The starting design is an antibody Fv directed at a STAS domain-containing protein from Pseudomonas. None of the designs here has been made or assayed, so structures and binding outcomes alike are predictions.

Target: MSEIHSREEAGRFIAAVQGELNIYSAAQLKDELLAVLGGHQQLDIDLGGVEDFDSSGVQILLMLKREAQRQGRSLTFTQHAPSVREVLDLLNLVAELGDPLVIPLDAAGDRP

Starting design: VH: QVQLQQSGAELVKPGASVKLSCKASGYDFTYYFMNWVRQRPEQGLEWIGWILPYTGVAQYNEKFKGKATLTTDTSSSTAYMQLSRLTSEDSAVYFCARQEVLGYLSYWGQGTLVTVSA VL: DIVMTQSPATLSVTPGDRVSLSCRASQSIRINLHWYQQKSHESPRLLIKYASTLASGIPSRFSGSGSGSDFTLSINSVEPEDVGVYYCQNMGLLTSTFGAGTKLELK

The two are predicted to dock like this:
């Protein structure tokens, strides 16, 4: 099962994803996350409760990012669960979709 | 009006390499995985791999590692597949197909016939 | 890796027949199963997504059922234009797998 739990914290609106963010939940979560994005000028998507993540999950995150850019809205992904980090690292997407508070393991070059 | 237009048929000799192209139009090329599928004569569909144009990272069916190399040129919205060390077993039609956000392949190219003959 | 097994390999039918094509996965894939039709000299066409959802523009005589590891594509009343090969497909975590196909032909 997959749920989105919204909260406000330190003046930021946060949508937390719980459960699957993968091929099985993609249709539901795509529509719900796009609706949340459309209702807020600023949105953090908390990925800390994501238990299962795959290429469909990646496509949803990329689609949300493009839509936020198209609409001029602020979107950040945060609190990446291990399942999310592993896939993003495999696909070389940490710089684009990674947690802004996490320093990459091989950041010795200090380049993006 | 998503369209995937593939390059023309290839006739090549054993041991050679060939580079096939798949030009995408009608959507944002960088945000969708591009899949490649092989179909040998009188045979079924075999998944070769996919590439994410946004990063250039690819995943391959183990069977095709060392045989196929997937690349993209985002400026021209074109996906490429290079097939190396060709043998008669590589004679097939090769399709590109765009992966939908929901995982299925709704848009297919017309296929490219590769014939490997001495 | 998940293995997709389709049966029968070939099915000979008469127009008007009700037919069923089987696809089995080597482990549970829930409803992550898609069906494609390929007519002679054409690219594959998506028929059914998520085991049972009809793709846009596909005639209602096609239907899909099943979940877990056993799936069925049904054609309620076969028409001559339905001749071709039918493939099932599963998209796994980062990879994809097709079944070997079922060829549907007229007697």
């Amino acid at each position: 099962m997959s749920e989105i739990h919204s909260r406000e914290e330190a003046g930021r609106f946060i949508a937390a994803v719980q459960g699957e963010l993968n091929i099985y939940s993609a249709a539901q979560l795509k529509d719900e996350l796009l609706a949340v994005l459309g209702g807020h000028q600023q949105l953090d998507i908390d990925l800390g409760g994501v238990e299962d993540f795959d290429s469909s999950g990646v496509q949803i995150l990329l689609m949300l990012k493009r839509e936020a850019q198209r609409q001029g809205r602020s979107l950040t992904f945060t609190q990446h669960a291990p399942s999310v980090r592993e896939v993003l690292d495999l696909l070389n997407l940490v710089a684009e979709l990674g947690d802004p508070l996490v320093i990459p393991l091989d950041a010795a070059g200090d380049r993006p | 009006q998503v369209q995937l237009q593939q390059s023309g048929a290839e006739l090549v000799k054993p041991g050679a390499s060939v580079k096939l192209s798949c030009k995408a139009s009608g959507y944002d090329f960088t945000y969708y995985f591009m899949n490649w599928v092989r179909q040998r004569p009188e045979q079924g569909l075999e998944w070769i791999g996919w590439i994410l144009p946004y990063t250039g990272v690819a995943q391959y069916n183990e069977k095709f590692k060392g045989k196929a190399t997937l690349t993209t040129d985002t400026s021209s919205s074109t996906a490429y597949m290079q097939l190396s060390r060709l043998t008669s077993e590589d004679s097939a039609v090769y399709f590109c197909a765009r992966q939908e956000v929901l995982g299925y392949l709704s848009y297919w190219g017309q296929g490219t016939l590769v014939t490997v003959s001495a | 890796d998940i293995v997709m097994t389709q049966s029968p390999a070939t099915l000979s039918v008469t127009p008007g027949d009700r037919v069923s094509l089987s696809c089995r996965a080597s482990q549970s894939i829930r409803i992550n199963l898609h069906w494609y039709q390929q007519k002679s000299h054409e690219s594959p066409r998506l028929l059914i997504k998520y085991a049972s959802t009809l793709a846009s523009g596909i005639p209602s005589r096609f239907s899909g059922s099943g979940s877990g590891s056993d799936f069925t594509l049904s054609i309620n009343s076969v028409e001559p234009e339905d001749v071709g090969v039918y493939y099932c497909q599963n998209m796994g975590l980062l990879t994809s797998t097709f079944g070997a196909g079922t060829k549907l032909e007229l007697k």

Numbering runs sequentially along each chain, with no antibody scheme. Binder residues carry VH or VL, and all others belong to the target.

The Fv sits on a mostly helical surface. CDR-H2 covers a hydrophobic patch formed by L62, L91 and L93, while CDR-H1 meets S55, Q59, L62 and R66. CDR-H3 lies against A26, A27, S56, Q59 and I60, and VL reaches I23, Y24, D54 and L90. Salt bridges join VH D28 to R66 and VL R30 to E20. Each step is compared with the baseline, the best design so far.

The first step is VH V101G, which, if tested, should come out behind the starting design. The valine rests against Q59 and I60, and its backbone hydrogen-bonds to S56. Glycine yields no reliable pose, but it plausibly gives up that packing and loosens the loop. Valine stays.

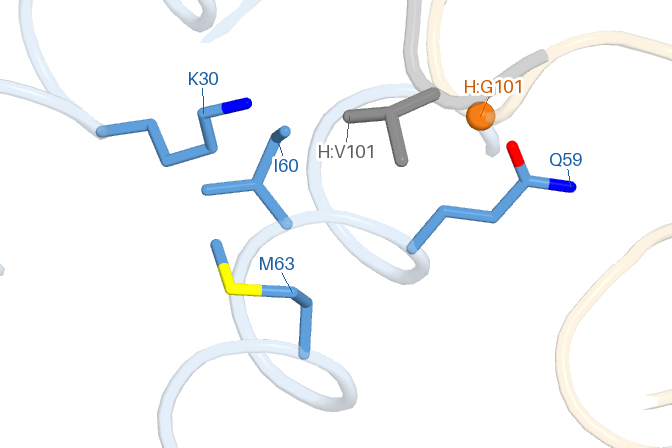
VH V101G near target K30, Q59, I60 and M63, with the old side chain in gray, the new residue in orange and the target's residues in blue. Throughout, dashed lines are the polar contacts of just the one model drawn; the text counts only contacts that most of the models share.

Next, VH L52P with VH Y54L seems to hurt predicted binding. Both original residues contact target L62 and L93, and the tyrosine also hydrogen-bonds to E96. The mutant cannot be placed with confidence, and this step does not separate the two mutations. The pair is dropped.

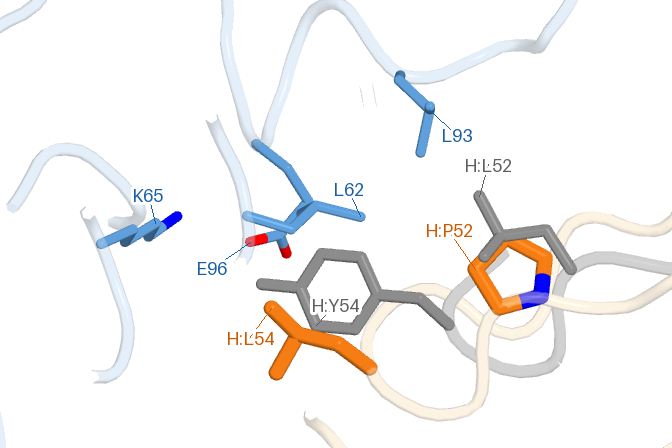
VH L52P and VH Y54L with target L62, K65, L93 and E96.

The thing to know about VH V101N is that it is predicted to weaken the interaction. Asparagine is close to valine in size, but its polar amide may be a poor substitute against Q59 and I60. Its own contacts are uncertain, and the baseline stands.

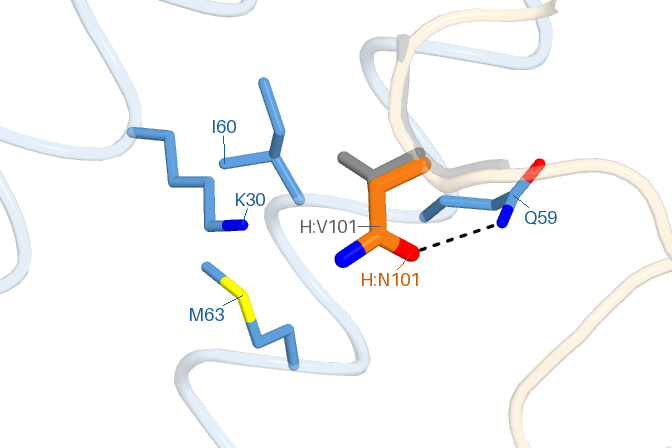
VH V101N with target K30, Q59, I60 and M63.

Per the model, binding after VH Q99G moves downward. The glutamine hydrogen-bonds to Q59, and the glycine variant has no dependable pose to compare. The cost could lie in that bond or in a less well supported CDR-H3. Glutamine is retained.

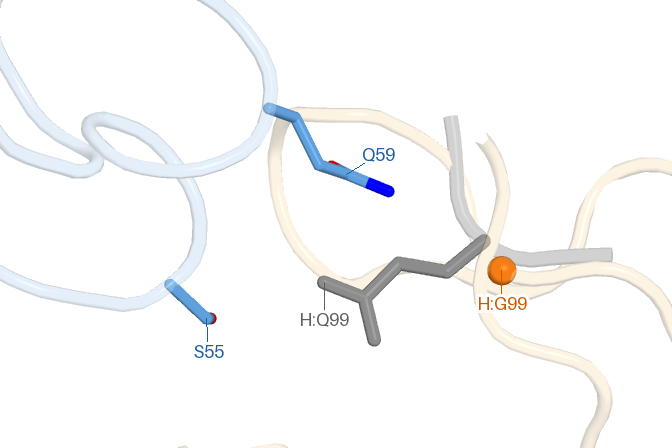
VH Q99G with target S55 and Q59.

Against the same baseline, VH V101Y raises predicted affinity. Tyrosine keeps the backbone bond to S56 and the contact with Q59, and trades I60 for A26, K30 and M63. The ring's wider reach appears to outweigh the loss of the hydrogen bond from VH Q99 to Q59. This mutation is carried forward.

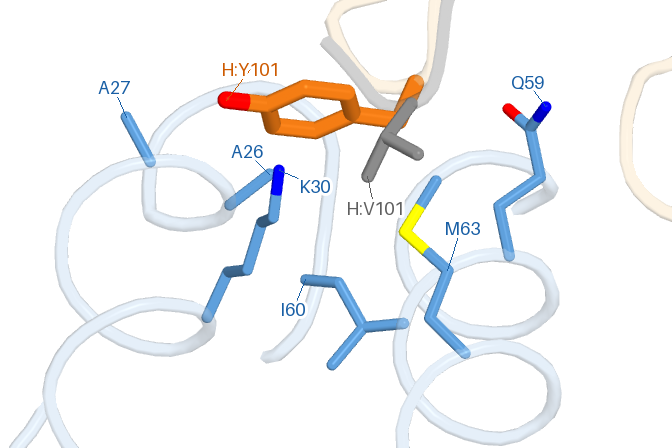
VH V101Y with target A26, A27, K30, Q59, I60 and M63.

If VH Y31R and VL N32R are tested together, they should come out far behind the new baseline. VH Y31 lies against L62 and R66 with a backbone bond to Q59, while VL N32 touches I23 and Y24. No trustworthy pose emerges for the arginines. Positive charge beside R66, or against the largely nonpolar I23 and Y24, could be responsible. Neither is kept.

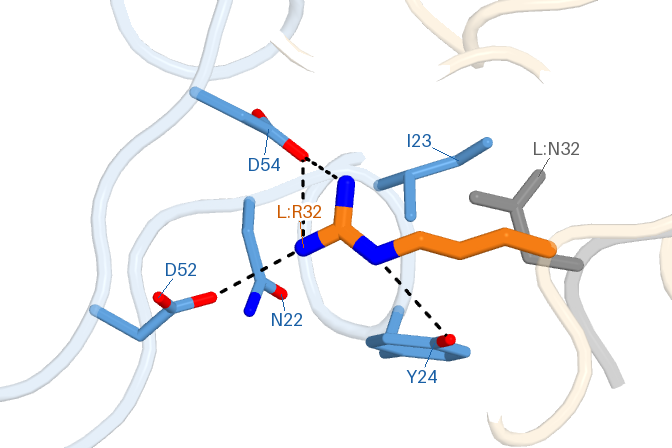
VL N32R with target N22, I23, Y24, D52 and D54.

The pairing of VH Y32W with VL L93F seems to help predicted binding. Tryptophan meets M63, as the tyrosine does. Phenylalanine keeps the leucine's contacts with D54 and V87 and adds S55 and L90. Elsewhere, VH T55 picks up N92 and VL M91 picks up I23. The contacts hint at the phenylalanine, but the gain belongs to the pair, and both join the baseline.

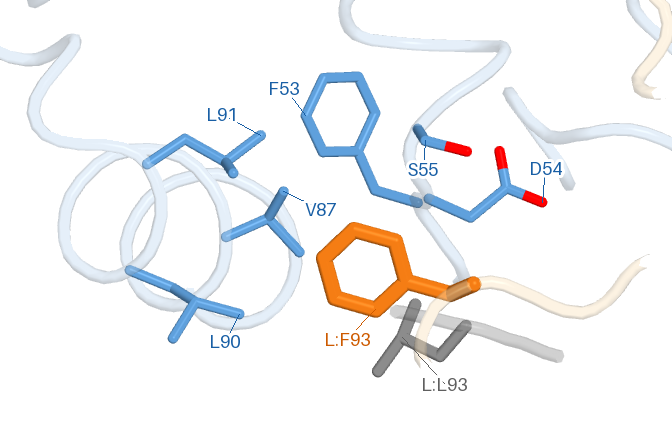
VL L93F with target F53, D54, S55, V87, L90 and L91.

The point about VH Y101A is that it is expected to weaken the interaction greatly. Alanine preserves the backbone bond to S56 and still touches Q59, but cannot reach A26, K30 or M63. This suggests that the backbone bond cannot stand in for side-chain packing. Tyrosine stays.

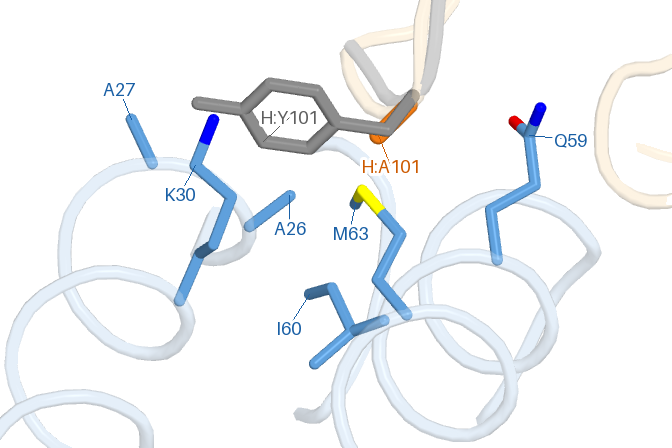
VH Y101A with target A26, K30, Q59 and M63.

Modelled binding after VH F33L with VH Y54W moves sharply downward. Of the phenylalanine's partners, S55, Q59 and L91, leucine holds only Q59. Tryptophan keeps L62 and the E96 hydrogen bond but exchanges target L93 for K65. VH T55 loses both N92 and its bond to the L91 backbone, and VL F93 loses L90, although VL L94 gains S55 and L91. The pair appears to unsettle the fit around the target's leucines and is discarded.

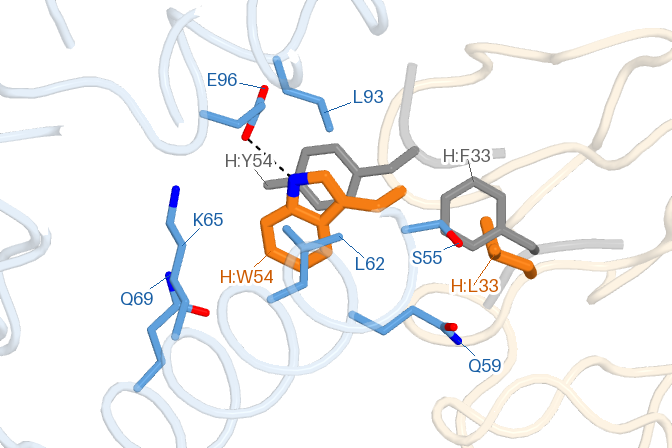
VH F33L and VH Y54W with target S55, Q59, L62, K65, L93 and E96.

Relative to the baseline, VL F93Y lowers computed affinity. The ring still meets D54 and V87 but leaves S55 and L90. VH W32 also loses M63 and VH T55 loses N92, while VH F33 gains V58. The added hydroxyl may be hard to accommodate in this partly hydrophobic spot, and phenylalanine remains.

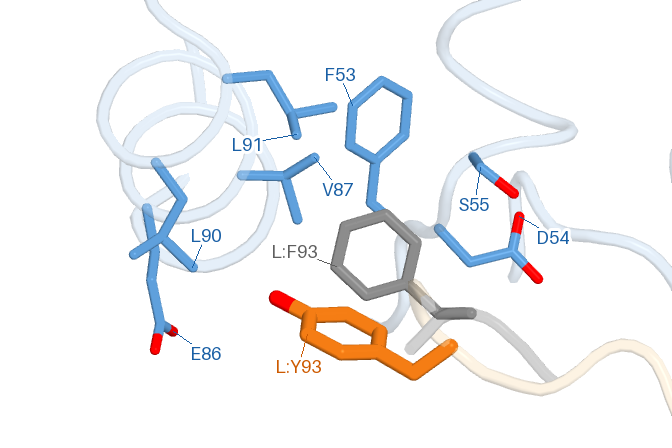
VL F93Y with target D54, S55, E86, V87 and L90.

If VH Y101N is tested, it should fall far behind the baseline. Its pose is unresolved, but a short polar side chain is unlikely to replace a ring that spans A26, K30, Q59 and M63. The baseline is unchanged.

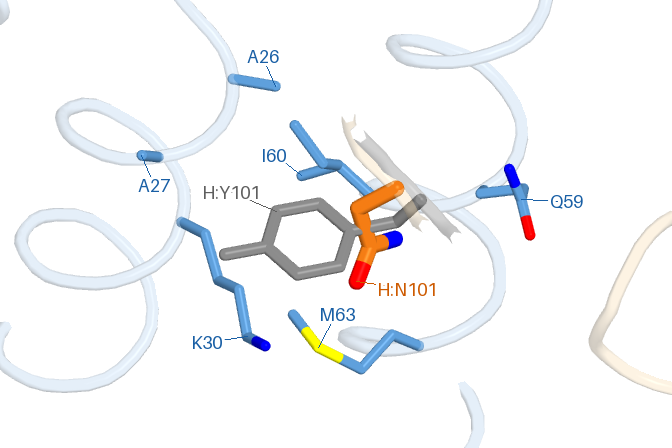
VH Y101N with target A26, K30, Q59 and M63.

On its own, VH Y54L seems to help predicted binding and is adopted. Leucine touches target L62, L93 and E96, as tyrosine does, but without the hydrogen bond to E96. No new contact explains the gain, though a compact aliphatic group may fit these leucines better. The earlier setback with this mutation now points toward its partner, VH L52P, with the caveat that the baseline has since changed.

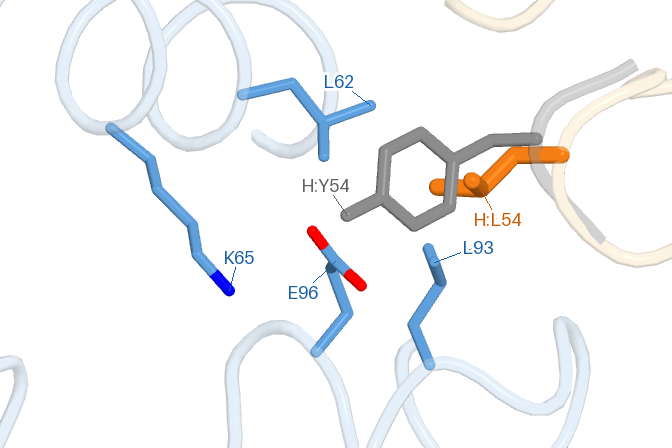
VH Y54L with target L62, K65, L93 and E96.

The thing to know about VH G103L is that it is predicted to strengthen the interaction greatly. Glycine only grazes I23 and S56, whereas leucine settles against I23, probably filling a gap with nonpolar surface. VL I31 gains Y24 and VL F93 gains L91. In exchange, VH F33 leaves Q59, and VH L102 leaves A26 and A27. The leucine enters the baseline.

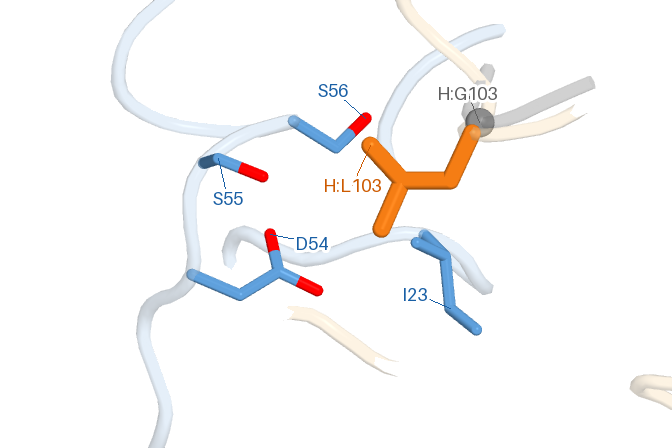
VH G103L with target I23, D54, S55 and S56.

Per the model, binding after VL R30W with VL N32Y moves downward. Tryptophan keeps the arginine's contact with Y24 but forfeits the E20 salt bridge. Tyrosine adds Y24 to the asparagine's contact with I23, while VL I31 loses Y24 and VH L102 gains I23 and A26. The missing charge pair is a plausible cause, as is crowding around Y24. Neither mutation is taken up.

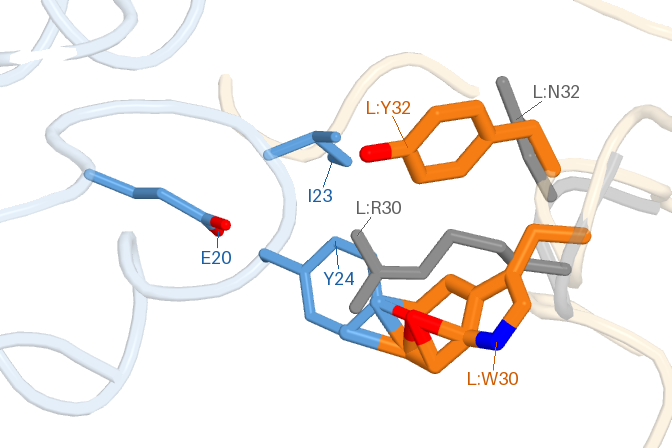
VL R30W and VL N32Y with target E20, I23 and Y24.

Compared with the baseline, VH Y101V lowers expected affinity. Valine keeps K30, Q59 and the S56 bond and regains I60, but gives up A26, A27 and M63. VH L102 takes over the two alanines and VH W32 reaches Q59, while VL I31 loses Y24. These adjustments apparently do not make up for the ring, so tyrosine stays.

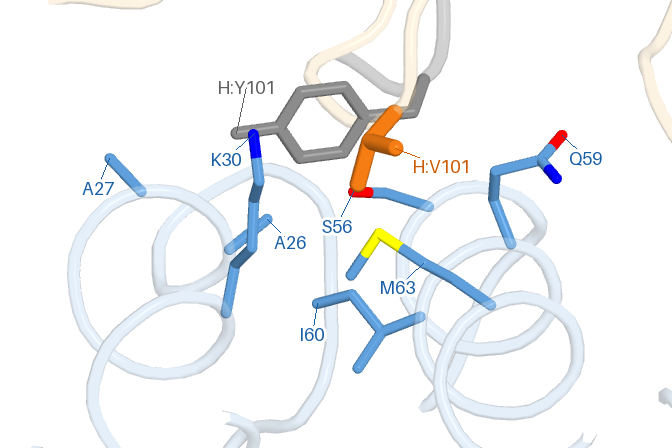
VH Y101V with target A26, A27, K30, S56, Q59, I60 and M63.

The best design overall carries VH Y32W, VH Y54L, VH V101Y, VH G103L and VL L93F. It is predicted to bind far better than the start, and its interface is modelled with confidence.

Final design: VH: QVQLQQSGAELVKPGASVKLSCKASGYDFTYWFMNWVRQRPEQGLEWIGWILPLTGVAQYNEKFKGKATLTTDTSSSTAYMQLSRLTSEDSAVYFCARQEYLLYLSYWGQGTLVTVSA VL: DIVMTQSPATLSVTPGDRVSLSCRASQSIRINLHWYQQKSHESPRLLIKYASTLASGIPSRFSGSGSGSDFTLSINSVEPEDVGVYYCQNMGFLTSTFGAGTKLELK

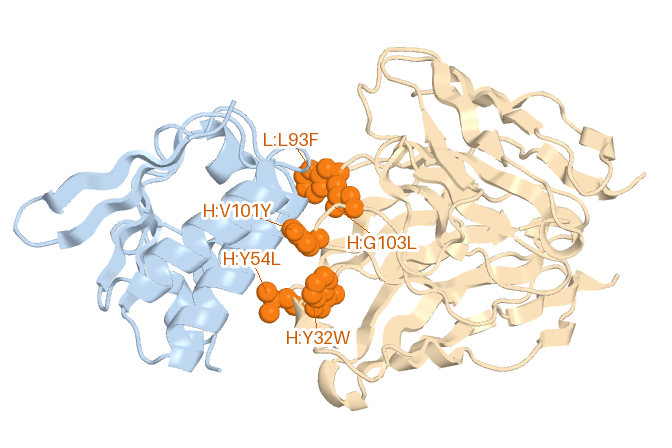
The final complex, with the target in pale blue, the binder in pale orange and the side chains that differ from the start as orange spheres.

For this target, the predictions favor well-fitted hydrophobic packing. VH 101 wants a large, mostly nonpolar side chain spanning A26, A27, K30, Q59 and M63: tyrosine beats valine, and glycine, alanine and asparagine are best avoided. Leucine is favored at VH 103 against I23, and at VH 54 against target L62 and L93, where the E96 hydrogen bond is dispensable. VL 93 prefers phenylalanine to tyrosine beside V87, L90 and L91, although its gain over leucine is seen only together with VH W32, which rests on M63.

The predictions also favor keeping VH Q99. Less certainly, since they change only in pairs, they support leaving VH Y31, VH F33, VH L52, VL N32 and the salt-bridging VL R30 alone. Extra bulk is no general remedy, as the double mutations that bring in two arginines, a tryptophan at VH 54 or two aromatic rings beside Y24 all lower predicted binding.